Engineer: The target is the PUA domain of Thermobifida fusca glutamate 5-kinase: RGSVFLDPGAVHAVVTEKASLLPAGVIKVEGDFNAGDPVDLRDENGVLVARGLVNYDSAEIPDLMGRSTRWLARELGAE

The starting binder is a nanobody: EVQLVESGGGLVQPGGSLRLSCAASGFTISDADMSWVRQAPGKGLEWIGRITIFGSTYYNPSLKSLVTISRDNSKNTLYLQMNSLRAEDTATYYCAKSNALVRLDPSELANIDYWGQGTTVTVSS

A model of the two together, with the target as the first chain:
Amino acid sequence: RGSVFLDPGAVHAVVTEKASLLPAGVIKVEGDFNAGDPVDLRDENGVLVARGLVNYDSAEIPDLMGRSTRWLARELGAE
Amino acid sequence: EVQLVESGGGLVQPGGSLRLSCAASGFTISDADMSWVRQAPGKGLEWIGRITIFGSTYYNPSLKSLVTISRDNSKNTLYLQMNSLRAEDTATYYCAKSNALVRLDPSELANIDYWGQGTTVTVSS
């Protein structure tokens, strides 16, 4: 019902390492979905690479992605 | 380093209530998904529920009426409130941390990065 688009590093982690997707690897999301729903994982070109169960509602993901960026900047002591 | 230390376990009578605590260090608790998981003696792990970084809670449907997960960000502490306890609620209760947005395994346990040492709850007359 929805799609999550992944950067190349996240695609590698999901496809090769079978790792769960972290927020930092997300380019964008499309569709309406709720936590627990199945979603398609796609590369930056839109090609389906995996499917999984999302842990957040679609409306929450943009803010989650923003928090991940700010959190990383604080950890690295961004100048 | 990430550390999770549970406390508040002990002996409680059937029908009683108990609040467990999980003190987190090495990270800010509101920046992670936090879960409670339990293991009854001789049994497998049972996921209780989680609280997201936004404060939304999700529960195992079989336990939803008995438990409430909360946190106090000023104390960097996660809580599990349990009510109407029964003998089958006797278990070791674990605090757990995860960061996954999408899980590839249907198990809620597949996403867990770090576990606490556990605190034991005994429900007995």

Where do they meet?

Analyst: Numbering each chain sequentially, without an antibody scheme, CDR1 faces target R67, W71 and R74, and CDR2 lies around target Y56, E60 and L64. CDR3 runs along target L21, L53 and N55. All structures and binding outcomes here are computed, not measured. Each variant is compared with the template, the best design so far.

Engineer: Binder D31 forms salt bridges with target R67 and R74 and rests against W71. Is predicted binding increased, decreased or unchanged by D to R at position 31?

Analyst: Decreased. No reliable pose emerges, but the replacement probably trades attraction to those arginines for repulsion.

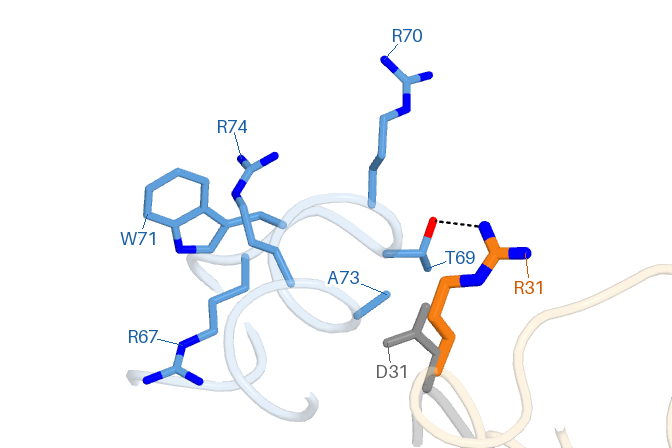
D to R at position 31, with the old side chain gray, the new one orange, and target residues including R67, W71 and R74 blue. Only one of the repeated predictions is pictured each time, with dashes for its possible hydrogen bonds; the text follows the consensus of the predictions, so the two can differ.

Engineer: Binder L101 makes backbone hydrogen bonds with target L21 and N55 and nestles among L21, P23, Y56 and I61. L to M at position 101 would impair recognition. True?

Analyst: True, predicted recognition is slightly impaired. The geometry is uncertain, but flexible methionine may fill this hydrophobic patch less neatly than branched leucine.

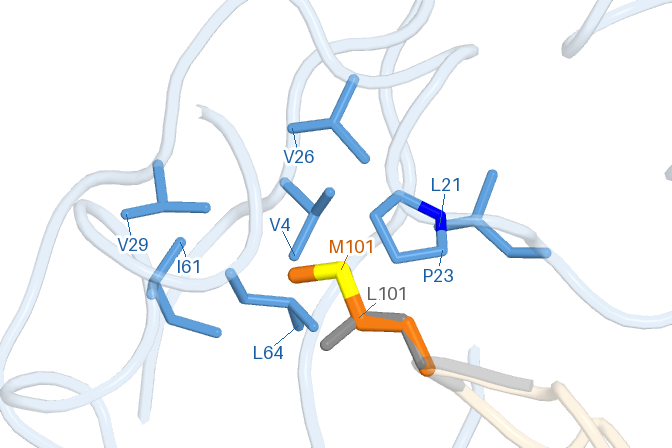
L to M at position 101, near target L21, P23 and I61.

Engineer: Binder T52 lies against target Y56. Would T to F at position 52 raise or lower binding?

Analyst: Lower it, the prediction says. There is no dependable structure to explain why, though a phenyl ring may crowd that tyrosine.

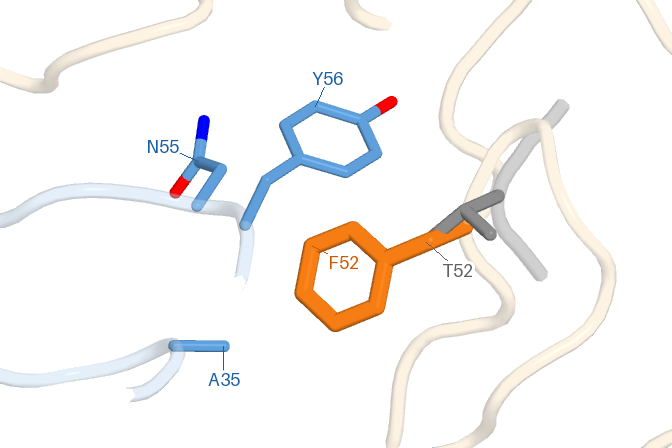
T to F at position 52, near target A35, N55 and Y56.

Engineer: Binder F54 touches target Y56, E60, D63, L64 and R67, while binder L104 touches target V14 and K18. What's the verdict on F to Y at position 54 with L to W at position 104?

Analyst: Unfavorable: weaker predicted binding, without a trustworthy pose. Both replacements add bulk that may not fit, but neither can be blamed alone.

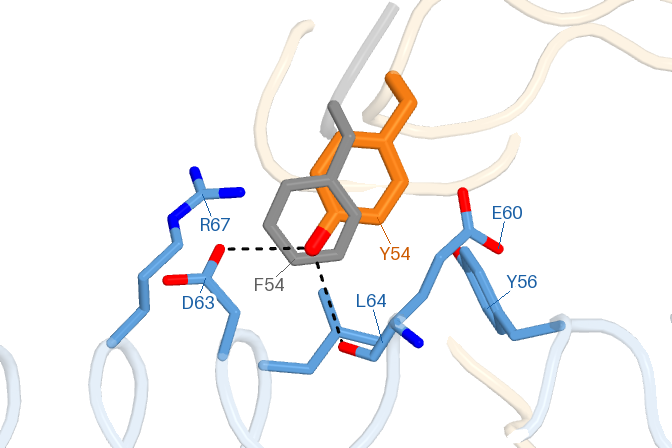
F to Y at position 54, near target Y56, E60 and L64.

Engineer: Binder V102 pairs its backbone with target L21 and sits among L21, V39, L41, G52, L53 and V54. Classify the effect of V to F at position 102.

Analyst: Predicted binding is decreased. The ring's placement is unresolved, but this hydrophobic pocket may be too small for it.

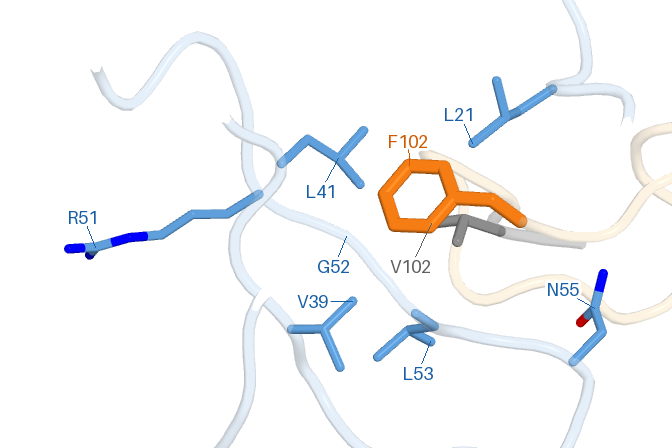
V to F at position 102, near target L21, V39 and L41.

Engineer: In that same pocket, V to I at position 102 would impair recognition. True?

Analyst: True, recognition is expected to suffer. The new contacts are uncertain, but the result suggests that even one extra carbon is hard to accommodate.

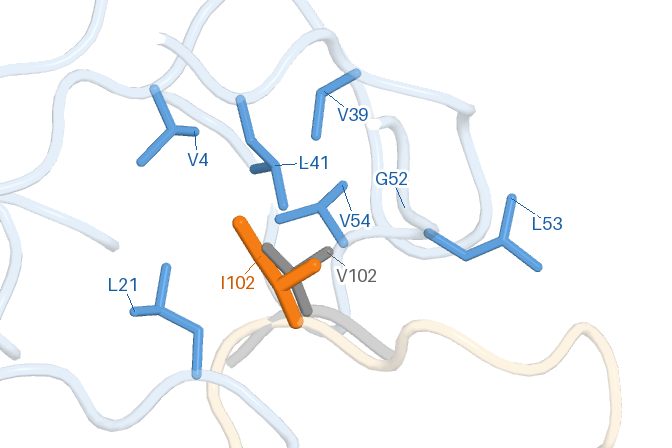
V to I at position 102, near target L21, V39 and V54.

Engineer: Binder L104 leans on target V14 and K18. Would L to N at position 104 raise or lower binding?

Analyst: Lower it, as modelled. No convincing pose results, but a polar amide is presumably a poor partner for valine and the hydrocarbon stretch of lysine.

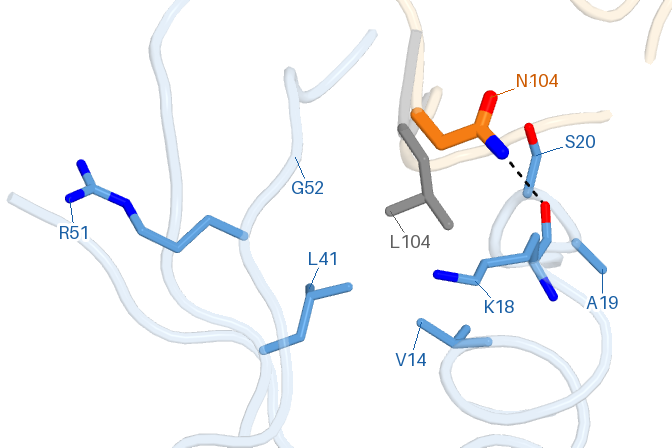
L to N at position 104, near target V14, K18 and A19.

Engineer: Binder N111 hydrogen-bonds to target S20. What's the verdict on N to D at position 111?

Analyst: Indifferent: no real change in predicted binding, so the starting design remains the template. Aspartate keeps the bond and rests against target S20. Among other shifts, binder Y58 gains a hydrogen bond to target D57, and binder F54 loses contact with target R67. The position seems to tolerate a negative charge.

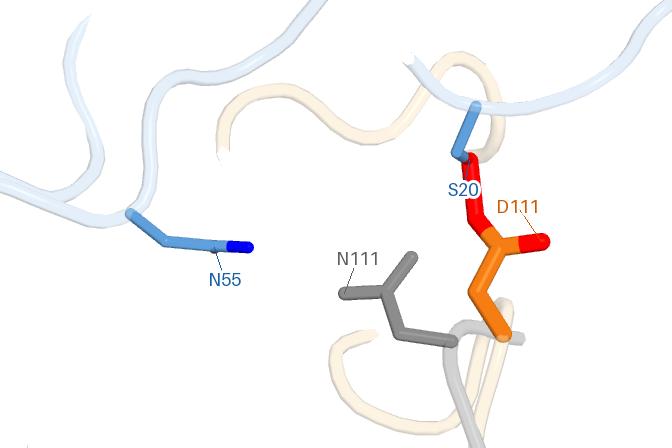
N to D at position 111, near target S20 and N55.

Engineer: Binder I53 touches target L64 and R67, and binder S56 hydrogen-bonds to target E60. Classify I to V at position 53 together with S to K at position 56.

Analyst: Predicted binding is increased, and this variant becomes the template. Binder V53 keeps those contacts and adds a backbone hydrogen bond to target Y56. Binder K56 exchanges the bond to target E60 for a salt bridge with D57. A positive charge plausibly suits this acidic patch, although the two replacements' contributions cannot be separated.

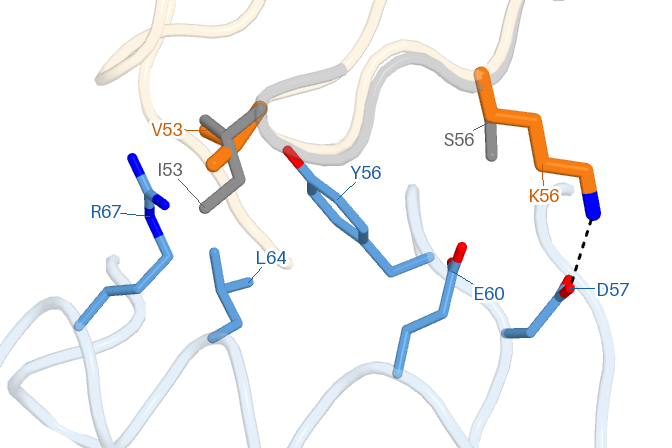
I to V at position 53 and S to K at position 56, near target Y56, D57, E60 and L64.

Engineer: Binder N99 only grazes target L22 and P23, and the backbone of binder A100 hydrogen-bonds to target N55. N to D at position 99 with A to G at position 100 would impair recognition. True?

Analyst: Not true; predicted recognition stays about steady, and neither is kept. Glycine preserves the backbone bond. Binder D99 and K97 both reach target W71, while binder V53 shifts contact from target R67 to Y56. Target E75 forms a salt bridge with binder K97 but also sits near the like-charged aspartate, so gains and costs may cancel.

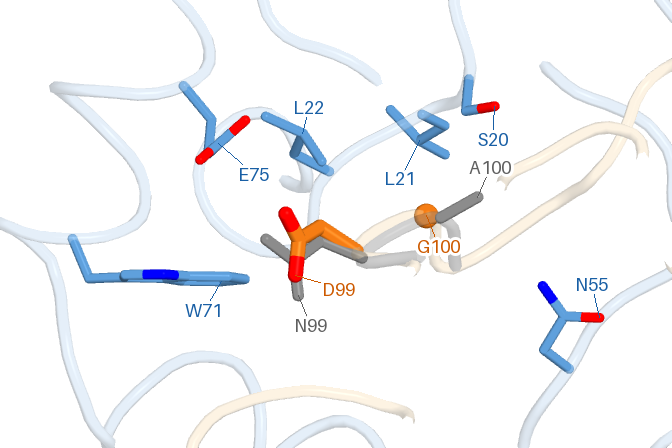
N to D at position 99 and A to G at position 100, near target N55, W71 and E75.

Engineer: In this template, binder N111 both touches and hydrogen-bonds to target S20. Would N to G at position 111 raise or lower binding?

Analyst: It is predicted to raise it slightly, and glycine joins the template. It hardly reaches target S20, while binder R103 gains packing against target N55. The lost bond appears dispensable, and removing the side chain may let the loop settle differently.

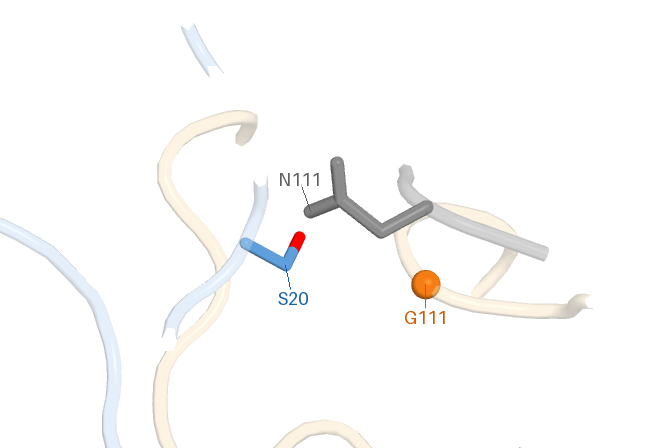
N to G at position 111, near target S20.

Engineer: Binder F54 still spans target Y56, E60, D63, L64 and R67. What's the verdict on F to H at position 54?

Analyst: Unfavorable: weaker modelled binding. Histidine hydrogen-bonds to target E60 and D63 but loses contact with Y56 and R67, and CDR3 sheds some packing too. The polar bonds apparently do not repay the loss of phenylalanine's broad nonpolar surface.

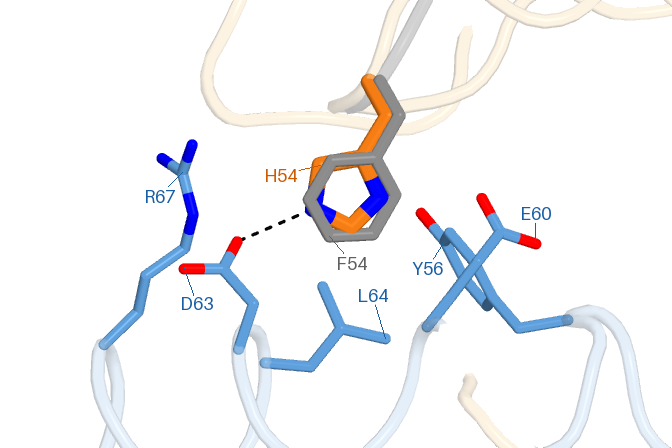
F to H at position 54, near target Y56, E60, D63 and R67.

Engineer: Binder R103 pairs its backbone with target L53, hydrogen-bonds to N55 and lies against both. Classify R to S at position 103.

Analyst: Computed binding is decreased. Serine retains the hydrogen bonds but not the packing. Binder R50 also stops packing against target N55, and binder L104 against target A19. Arginine's long side chain probably matters for the surface it covers.

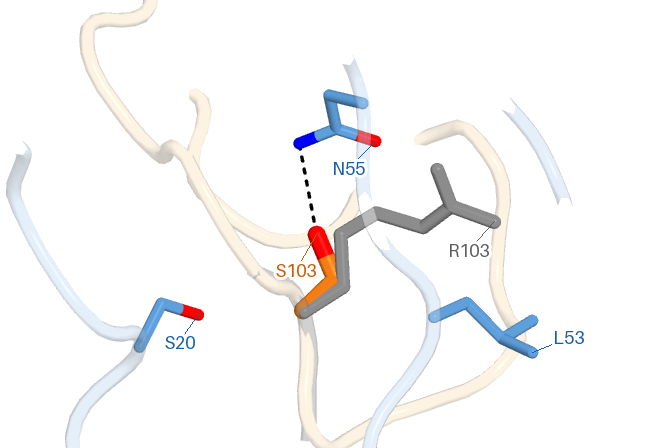
R to S at position 103, near target S20, L53 and N55.

Engineer: Binder V102 now contacts target L21, V39, L41, G52 and V54, still pairing with the L21 backbone. On this template, V to F at position 102 would impair recognition. True?

Analyst: True, and the predicted loss is large. Phenylalanine reaches target R51 and L53 but loses V54 and the backbone bond to L21, and neighboring binder residues lose packing. The ring likely pries the loop out of position.

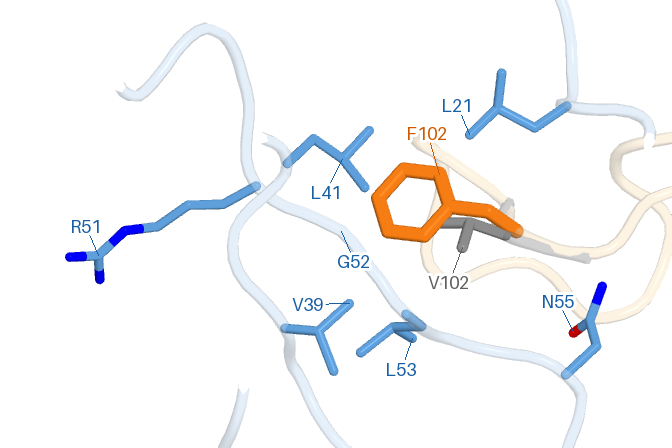
V to F at position 102, near target L21, R51 and L53.

Engineer: Starting from that same pocketed valine, would V to Y at position 102 raise or lower binding?

Analyst: Lower it greatly, by prediction. Tyrosine lies against target V14, S20, L21 and L41 and hydrogen-bonds to the A19 backbone. Pairing with target L21 disappears, as do contacts with V39, G52 and V54. Excess size would explain all the results at this position.

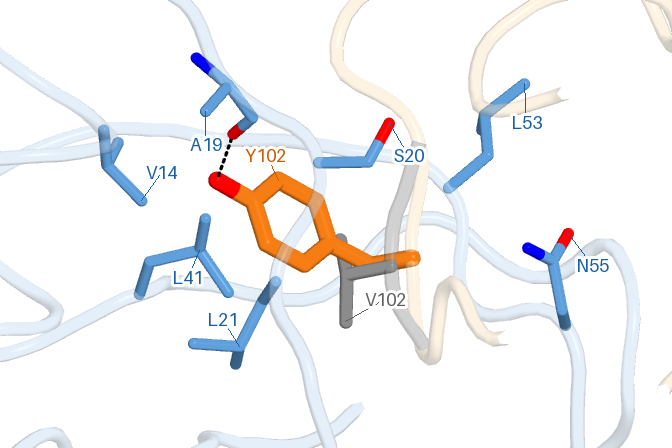
V to Y at position 102, near target V14, A19, L21 and L41.

Engineer: Binder G111 just brushes target S20. What's the verdict on G to Q at position 111?

Analyst: Favorable: slightly stronger predicted binding, so glutamine is kept. It hydrogen-bonds to target N55, although binder R103 gives up its packing there. Being longer than asparagine or aspartate, it may reach a more useful partner than target S20.

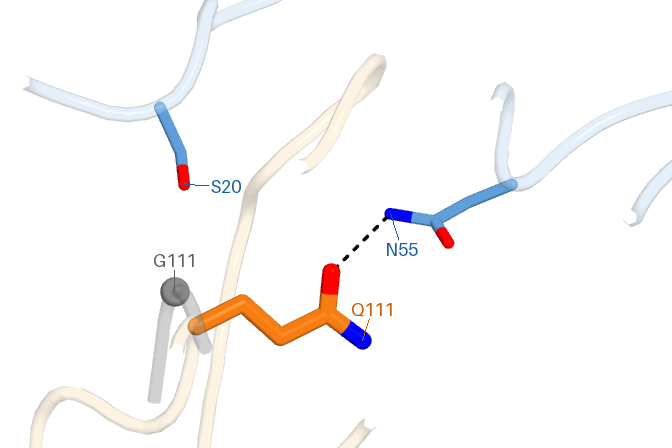
G to Q at position 111, near target S20 and N55.

Engineer: Which design comes out best overall?

Analyst: The one carrying V53, K56 and Q111. It is predicted to bind far better than the start, with moderate confidence in the modelled interface. Its sequence is: EVQLVESGGGLVQPGGSLRLSCAASGFTISDADMSWVRQAPGKGLEWIGRITVFGKTYYNPSLKSLVTISRDNSKNTLYLQMNSLRAEDTATYYCAKSNALVRLDPSELAQIDYWGQGTTVTVSS

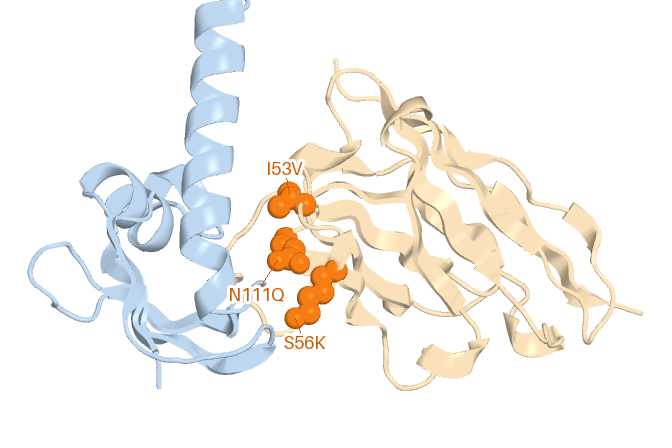
The final complex, with the target pale blue, the binder pale orange and side chains that differ from the start as orange spheres.

Engineer: What does this target want from a binder?

Analyst: The predictions favor a CDR3 whose backbone pairs with target L21, L53 and N55, carrying closely fitted side chains: leucine at 101, small valine at 102, long arginine at 103 and hydrophobic leucine at 104. Binder position 111 is more tolerant, with a slight preference for glutamine reaching target N55.

Elsewhere they favor an acidic residue at binder 31, facing target R67 and R74, compact threonine at binder 52 and phenylalanine at 54. Binder V53 and K56 are favored as a pair, with the lysine meeting target D57.

In the binder, they argue against positive charge at 31, a bulky ring at 52, trading packing for polarity at 54 or 104, shortening 103 and, above all, enlarging 102.